# Tuning a minibinder against a plant O-methyltransferase dimerisation domain

The target was a plant O-methyltransferase dimerisation domain-containing protein from Pentapetalae.

Target sequence: MELINEESASELLQAQTHVWNHIFNFINSMTLKCAVQLGIPDVIHKHGKPMTLSELVSSLPIHPSKTQYVHRLMRVLVHSGFFSQQNLDGVHSQDQAYFLTPIHSSPSQG

Starting binder: DDKLQKLIDEAIEILEEQGGDGDWDREAIRVLKEMKRQEPGPLSSEQKRAISDLIALVFIINDIEDERDDDQ

Predicted starting complex, target first:
Amino acid sequence: MELINEESASELLQAQTHVWNHIFNFINSMTLKCAVQLGIPDVIHKHGKPMTLSELVSSLPIHPSKTQYVHRLMRVLVHSGFFSQQNLDGVHSQDQAYFLTPIHSSPSQG
Amino acid sequence: DDKLQKLIDEAIEILEEQGGDGDWDREAIRVLKEMKRQEPGPLSSEQKRAISDLIALVFIINDIEDERDDDQ
Repeated sequence: MELINEESASELLQAQTHVWNHIFNFINSMTLKCAVQLGIPDVIHKHGKPMTLSELVSSLPIHPSKTQYVHRLMRVLVHSGFFSQQNLDGVHSQDQAYFLTPIHSSPSQG
Repeated sequence: DDKLQKLIDEAIEILEEQGGDGDWDREAIRVLKEMKRQEPGPLSSEQKRAISDLIALVFIINDIEDERDDDQ
């Protein structure tokens, strides 16, 4: 039986939360670094319209078998707000297209 | 999850083989090792997704490094 009072349990939960917050922040930063190294912002910008995952992977210097990893990378970037995604088919969310989030179009500055 | 733990181990090995001396590589190794230590029990869905995302990043970076070696 653990002799942990409510205050100690709260402190342990807060410590776990701080560790995972650091992990999430690191993943966001690492993902952006990776995207820049792959040229993803430049590729999407030059495409001129929302770009599908297949189109994006075909334009990157990676082996096509790594498409799942690119998908996960784009999911992180969309979640963190660097890119936005648009469903090309309103019936299925499987046809996703990415575009750069328009930051300077917004009146608010983050 | 045994699959996730094995993928974490593979990602750590990749980063260590690539020199692991860069600030980002060293921090990624530290984060991956910390993920293995934090919860011996079941991980939440969000935690599993974070691990999968970091592993994907490591494999993508490894592909970039492999291509650079070919430019010699």

All structures and binding effects described here come from computer prediction, and none was measured at the bench.

## 1. E27K + A28K

Binder E27 and A28, in helix 2, had no assignable contacts because the starting design could not be placed reliably on the target. The variant came out behind in the prediction. Its placement was also uncertain, so contacts could not explain the drop, and the start remained the incumbent.

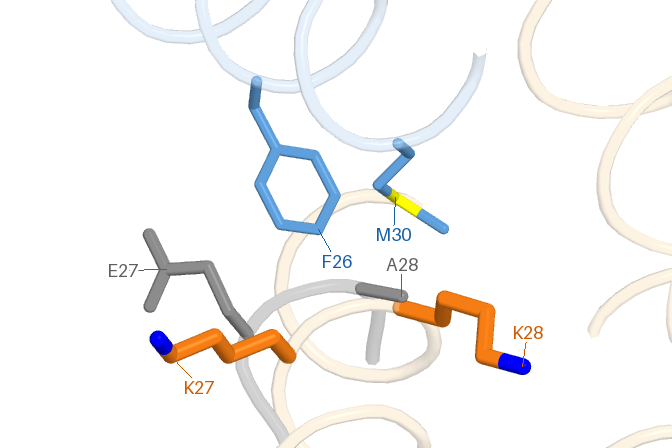
E27K + A28K with target F26 and M30; close-ups show old side chains in gray, new ones in orange and target residues in blue. Here and below, any dashes link polar atoms that lie close in one sampled model; only those that persist from model to model count as bonds in the text.

## 2. I12M

This swap exchanged hydrophobic side chains in binder helix 1, where I12 had no known partner. The predicted effect was neutral. The binding mode stayed unresolved, and I12 was retained.

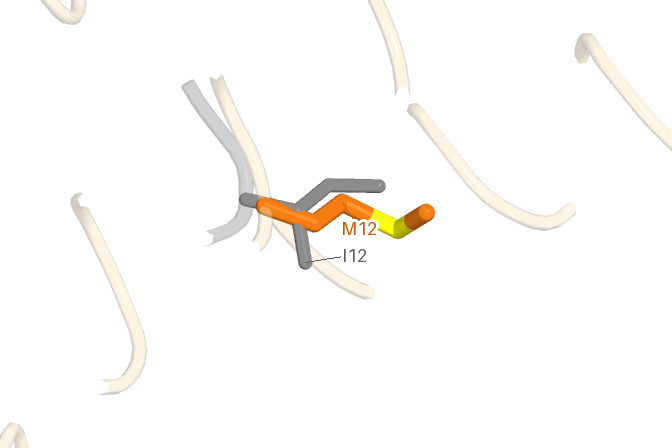
I12M, with no target residue near enough to be drawn.

## 3. L57T + I60E

Binder L57 and I60, in helix 3, likewise lacked defined contacts. The predicted effect was negative, and the pair was dropped. Removing hydrophobic surface may have hurt, but no dependable complex emerged to support that idea.

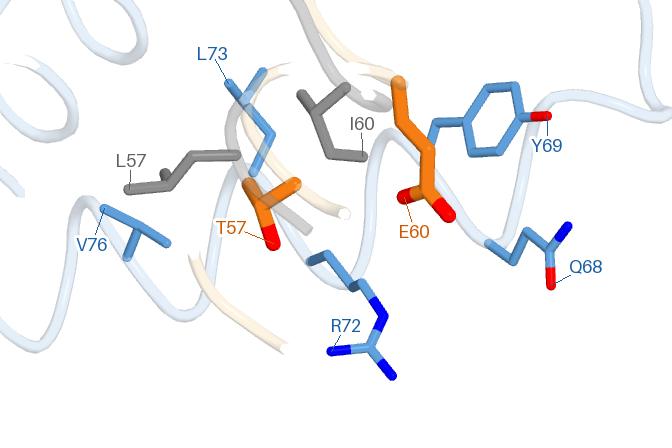
L57T + I60E with target Q68, Y69, R72, L73 and V76, the old binder overlaid on the new pose.

## 4. A56G + I64A

These swaps shortened two binder helix 3 residues with no established partners. The variant drew level with the incumbent in the prediction and was not kept. G56 grazed target Y69, and A64 brushed target L38, P61 and I62, probably too lightly to help.

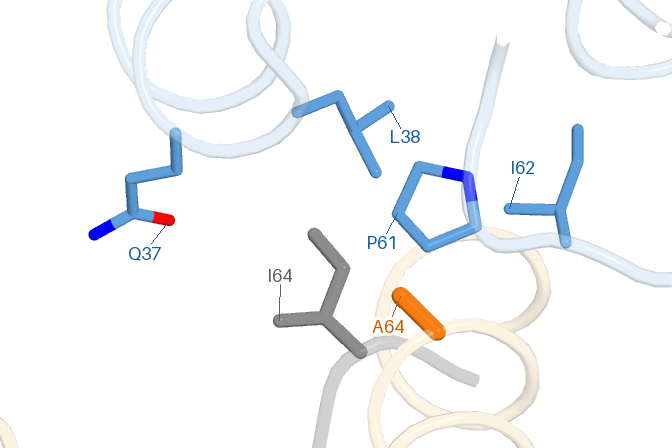
I64A with target Q37, L38, P61 and I62.

## 5. W24D

Binder W24, in helix 2, had no contacts that could be trusted. With aspartate there, the design came out ahead in the prediction and became the incumbent. D24 rested against target M30 and K33 and formed a salt bridge with the lysine. That charge pair plausibly helped settle the binding mode, though shedding the bulky indole may also have mattered.

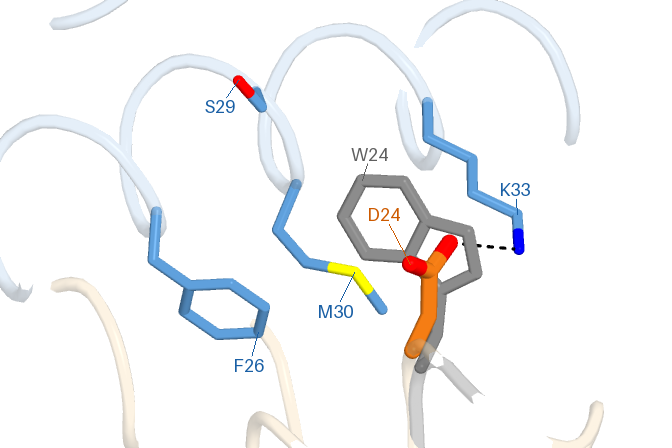
W24D with target F26, S29, M30 and K33.

## 6. S52A + D63E

In binder helix 3, S52 skimmed target R72, and D63 formed a salt bridge with target K66. The predicted effect was positive, and both swaps were carried forward.

A52 sat more fully against R72. E63 kept the salt bridge, leaned on target I62 and hydrogen-bonded to the backbone of target H63. Alanine suits a helix and glutamate reaches farther than aspartate, so either could have contributed.

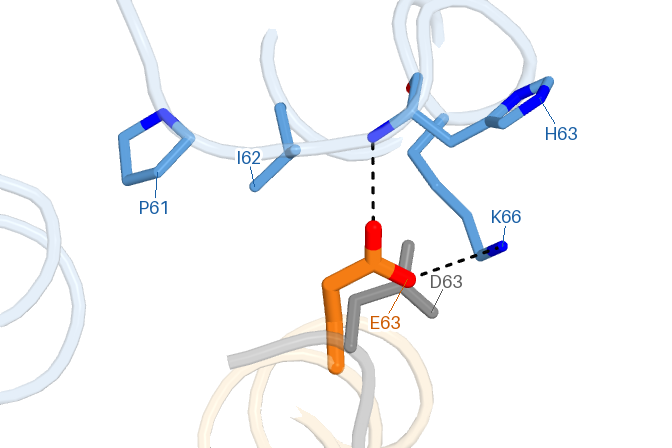
D63E with target P61, I62, H63 and K66.

## 7. R49D + R68E

In binder helix 3, R49 lay near the like-charged target R75, while R68 had no lasting partner. The prediction showed no real change, so the incumbent stayed.

D49 formed salt bridges with target R72 and R75, E68 remained unengaged, and binder E27 picked up target H22. Turning repulsion into attraction looked good on paper, but exposed ion pairs often gain little because water competes for the charges.

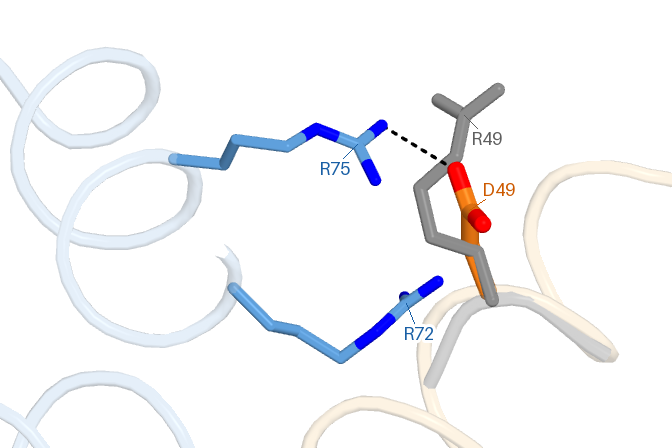
R49D with target R72 and R75.

## 8. M35I + F59H

Binder M35, in helix 2, lay against target W20 and I23, and binder F59, in helix 3, against target Y69. This variant came out ahead in the prediction and took over as incumbent.

I35 and H59 had the same partners as before, so the contacts did not explain the gain. The less flexible isoleucine might have fitted its hydrophobic patch better, but neither swap was tested alone.

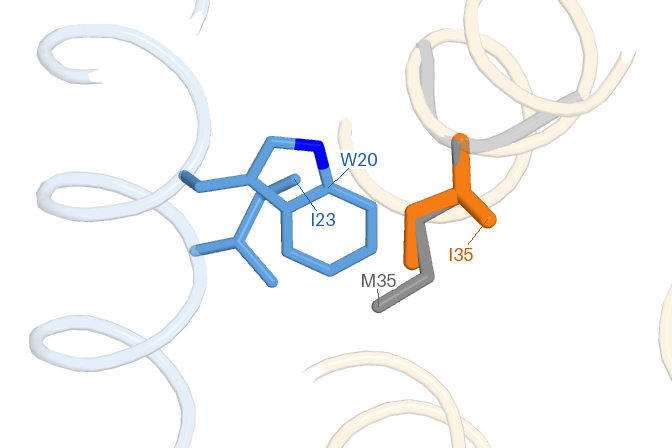
M35I with target W20 and I23.

## 9. L43K + E63D

Binder loop residue L43 only brushed target W20. In the incumbent, binder E63 touched target I62 and K66 and hydrogen-bonded to the target H63 backbone. The predicted effect was neutral, and neither swap was adopted.

K43 made fuller contact with W20. D63 kept I62 and the hydrogen bond and formed a salt bridge with K66, suggesting that either acid could serve this target loop.

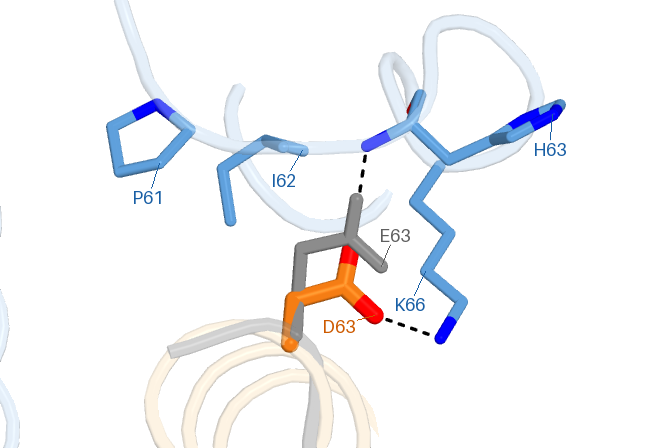
E63D with target P61, I62, H63 and K66.

## 10. V31L + E63D

Binder V31, in helix 2, nestled against target I23 and F26, while binder E63 engaged target I62, H63 and K66. The prediction was essentially a tie, leaving the incumbent in place.

L31 added target H22, and D63 held its partners with a salt bridge to K66. Binder D53 traded target V76 for I27, binder I60 gained target I62, and binder L57 lost target C34. These gains and losses may have cancelled.

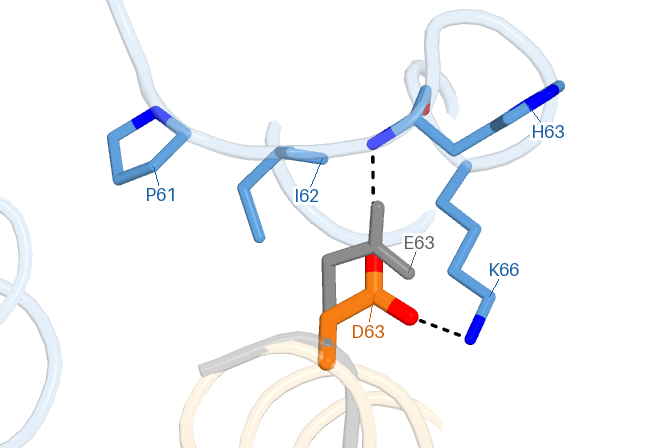
E63D with target P61, I62, H63 and K66.

## 11. V31R + E63T

Again the starting points were binder V31, against target I23 and F26, and binder E63, at the target's I62 to K66 stretch. The predicted effect was strongly negative, and the variant was discarded.

R31 touched target V19 instead, and T63 kept only I62. Binder L15, L32 and D53 gained target F26, I23 and I27 respectively, but binder D24 lost target M30 and K33, salt bridge included. A charge on a hydrophobic patch may have shifted helix 2, although losing the acid at 63 could be equally responsible.

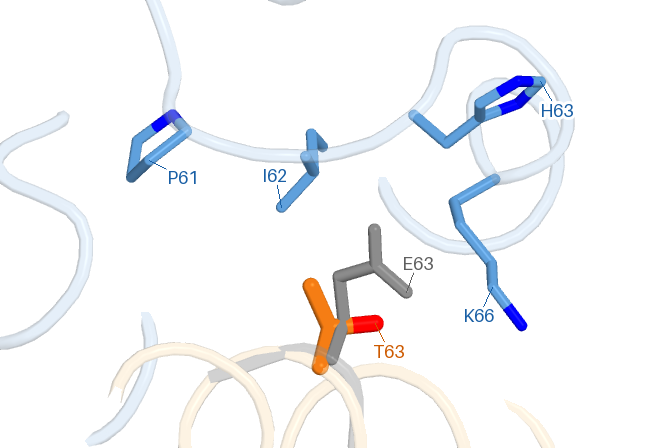
E63T with target P61, I62, H63 and K66.

## 12. E34A + H59F

Binder E34, in helix 2, touched target V19, and binder H59 lay against target Y69. The variant came out neither ahead nor behind in the prediction and was set aside. A34 only just reached V19, while F59 kept Y69. Either ring seemed acceptable at 59, hinting that I35 mattered more in variant 8, though E34A clouded the comparison.

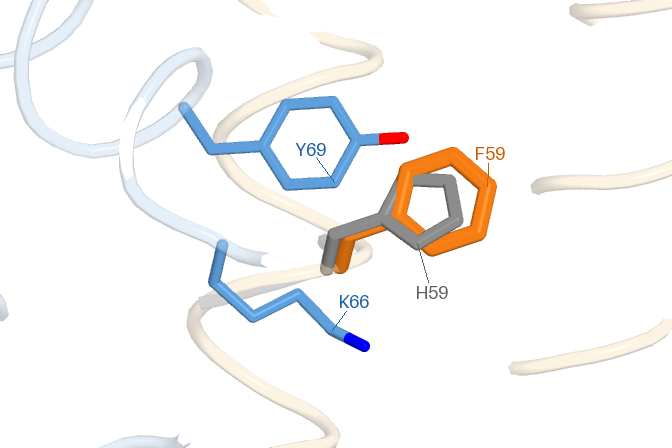
H59F with target K66 and Y69.

## 13. E27M + E46V

Binder E27 rested on target F26, and binder E46, in helix 3, grazed target F24. The pair came out behind in the prediction, so both glutamates stayed.

M27 kept F26 and V46 made closer contact with F24, which left the loss unexplained. Valine's weak helix preference or the removal of two charges could have played a part.

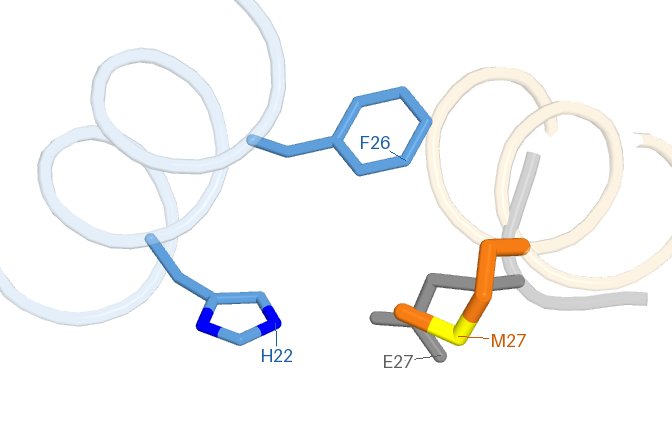
E27M with target H22 and F26.

## 14. L43V + A52E

Binder L43 made glancing contact with target W20, as did binder A52 with target R72 in this incumbent. The predicted effect was negligible, and the incumbent held. V43 had no consistent partner, while E52 lay along R72 and formed a salt bridge. As in variant 7, an extra acid beside this arginine brought no evident net benefit.

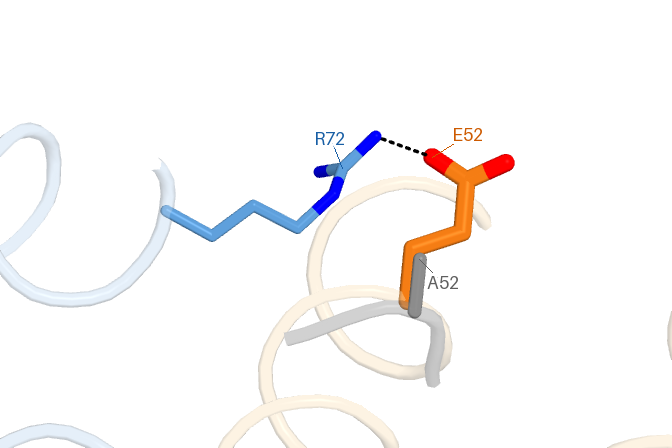
A52E with target R72.

## 15. A28Q + D53Y

Binder A28 sat against target F26. Binder D53, in helix 3, formed a salt bridge with target R72 and touched target V76. The variant fell far behind in the prediction and was rejected.

The complex could no longer be placed reliably. Tyrosine may have crowded the site while removing its charge pair, or glutamine's polar tip may have suited F26 poorly.

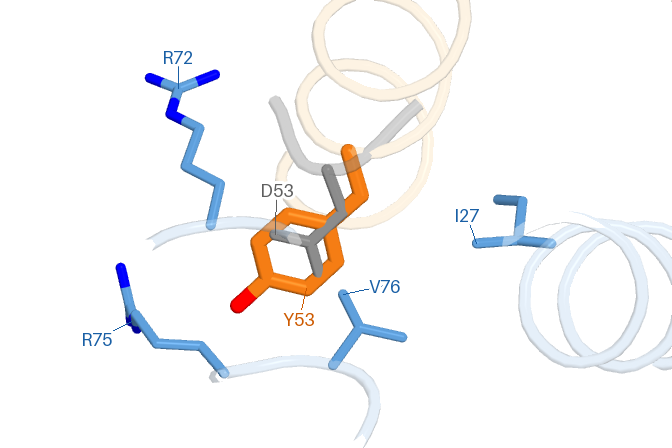
D53Y with target I27, R72, R75 and V76.

## 16. E46D + D53S

Binder E46 skimmed target F24, and binder D53 engaged target R72 and V76. The prediction barely moved, and the swaps were not kept.

D46 still skimmed F24, S53 only brushed target I27, R72 and V76, and binder D24 lost its packing against target K33. The R72 salt bridge thus appeared dispensable, making bulk at 53 or glutamine at 28 likelier explanations for variant 15.

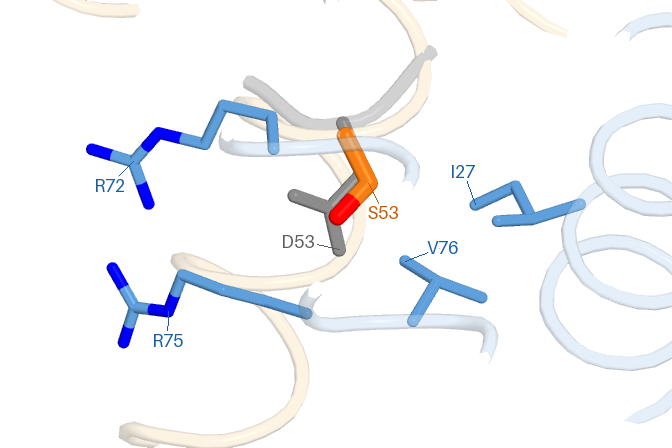
D53S with target I27, R72, R75 and V76.

## 17. I35Y + I60L

Binder I35 lay against target W20 and I23, and binder I60 against target C34, Y69 and L73. The predicted effect was large and negative, so both isoleucines stayed.

Y35 left its patch and merely grazed target Q16, whereas L60 kept its partners and added target V70. Binder V31 gained target V19 and binder L32 gained target I23, but binder D24 again lost target M30 and K33, including the salt bridge. An oversized tyrosine displacing helix 2 would fit this pattern, though L60 could not be cleared.

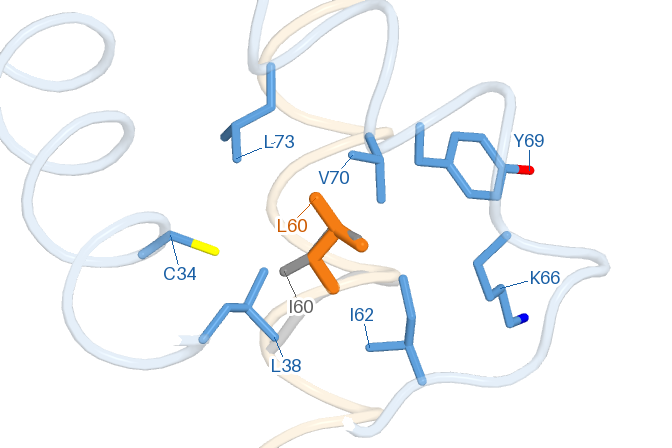
I60L with target C34, L38, I62, K66, Y69, V70 and L73.

## 18. A28M + E67L

Binder A28 touched target F26, and binder E67, in helix 3, just reached target P61. The predicted effect was positive, making this the new incumbent.

M28 stayed against F26, and L67 settled onto P61. Binder D53 also gained target I27, and binder I64 gained target Q37. Both swaps offered more nonpolar surface to a ring, a plausible but shared explanation. Methionine's fit also argued against size alone being a problem for the earlier lysine and glutamine at 28.

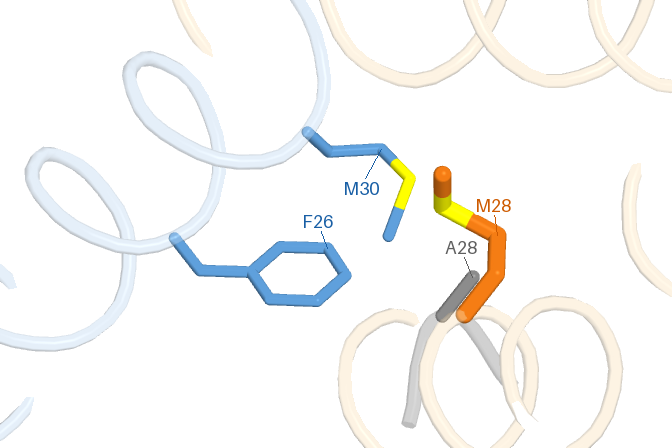
A28M with target F26 and M30.

## The best design

Variant 18 was the best overall, carrying W24D + A28M + M35I + S52A + F59H + D63E + E67L. It came out far ahead of the start in the prediction, with a confidently modelled interface.

Final binder: DDKLQKLIDEAIEILEEQGGDGDDDREMIRVLKEIKRQEPGPLSSEQKRAIADLIALVHIINEIEDLRDDDQ

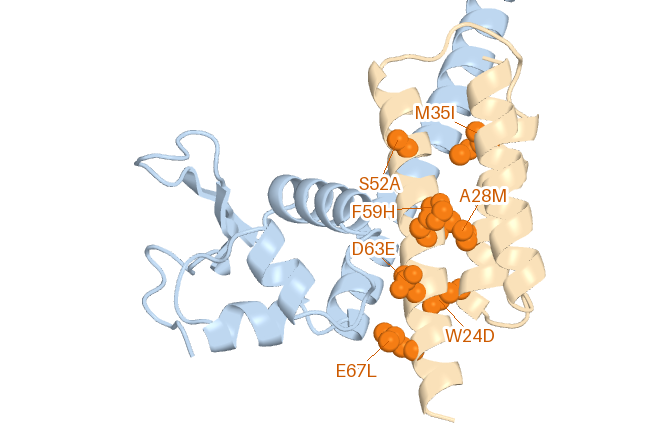
The whole final complex, with the target pale blue, the binder pale orange and side chains that differ from the start as orange spheres.

## What this target wants

The predictions favored a hydrophobic face across binder helices 2 and 3. In helix 2, that meant methionine at 28 against target F26, valine or leucine at 31 against target I23 and F26, and isoleucine at 35 against target W20 and I23. In helix 3, binder A50, I51, L54, L57, I60, I61 and I64 covered target W20, F24, F26, I27, M30, T31, C34, L38, Y69 and L73, although most were never varied in a settled complex. Leucine at binder 67 extended this face to target P61.

Among polar positions, the predictions favored aspartate at binder 24 beside target K33, the only gain traced to a single swap, and either acid at binder 63 near target K66. Histidine or phenylalanine served at binder 59 against target Y69, with histidine adding a hydrogen bond in the final model. Aspartate or serine was tolerated at binder 53, while extra salt bridges to target R72 and R75 brought no apparent gain.

The changes to avoid were suggested only by paired swaps: tyrosine at binder 35 or 53, charged or polar residues at 28, 31, 57 or 60, loss of the acid at 63, and hydrophobic replacements for the glutamates at 27 and 46 together.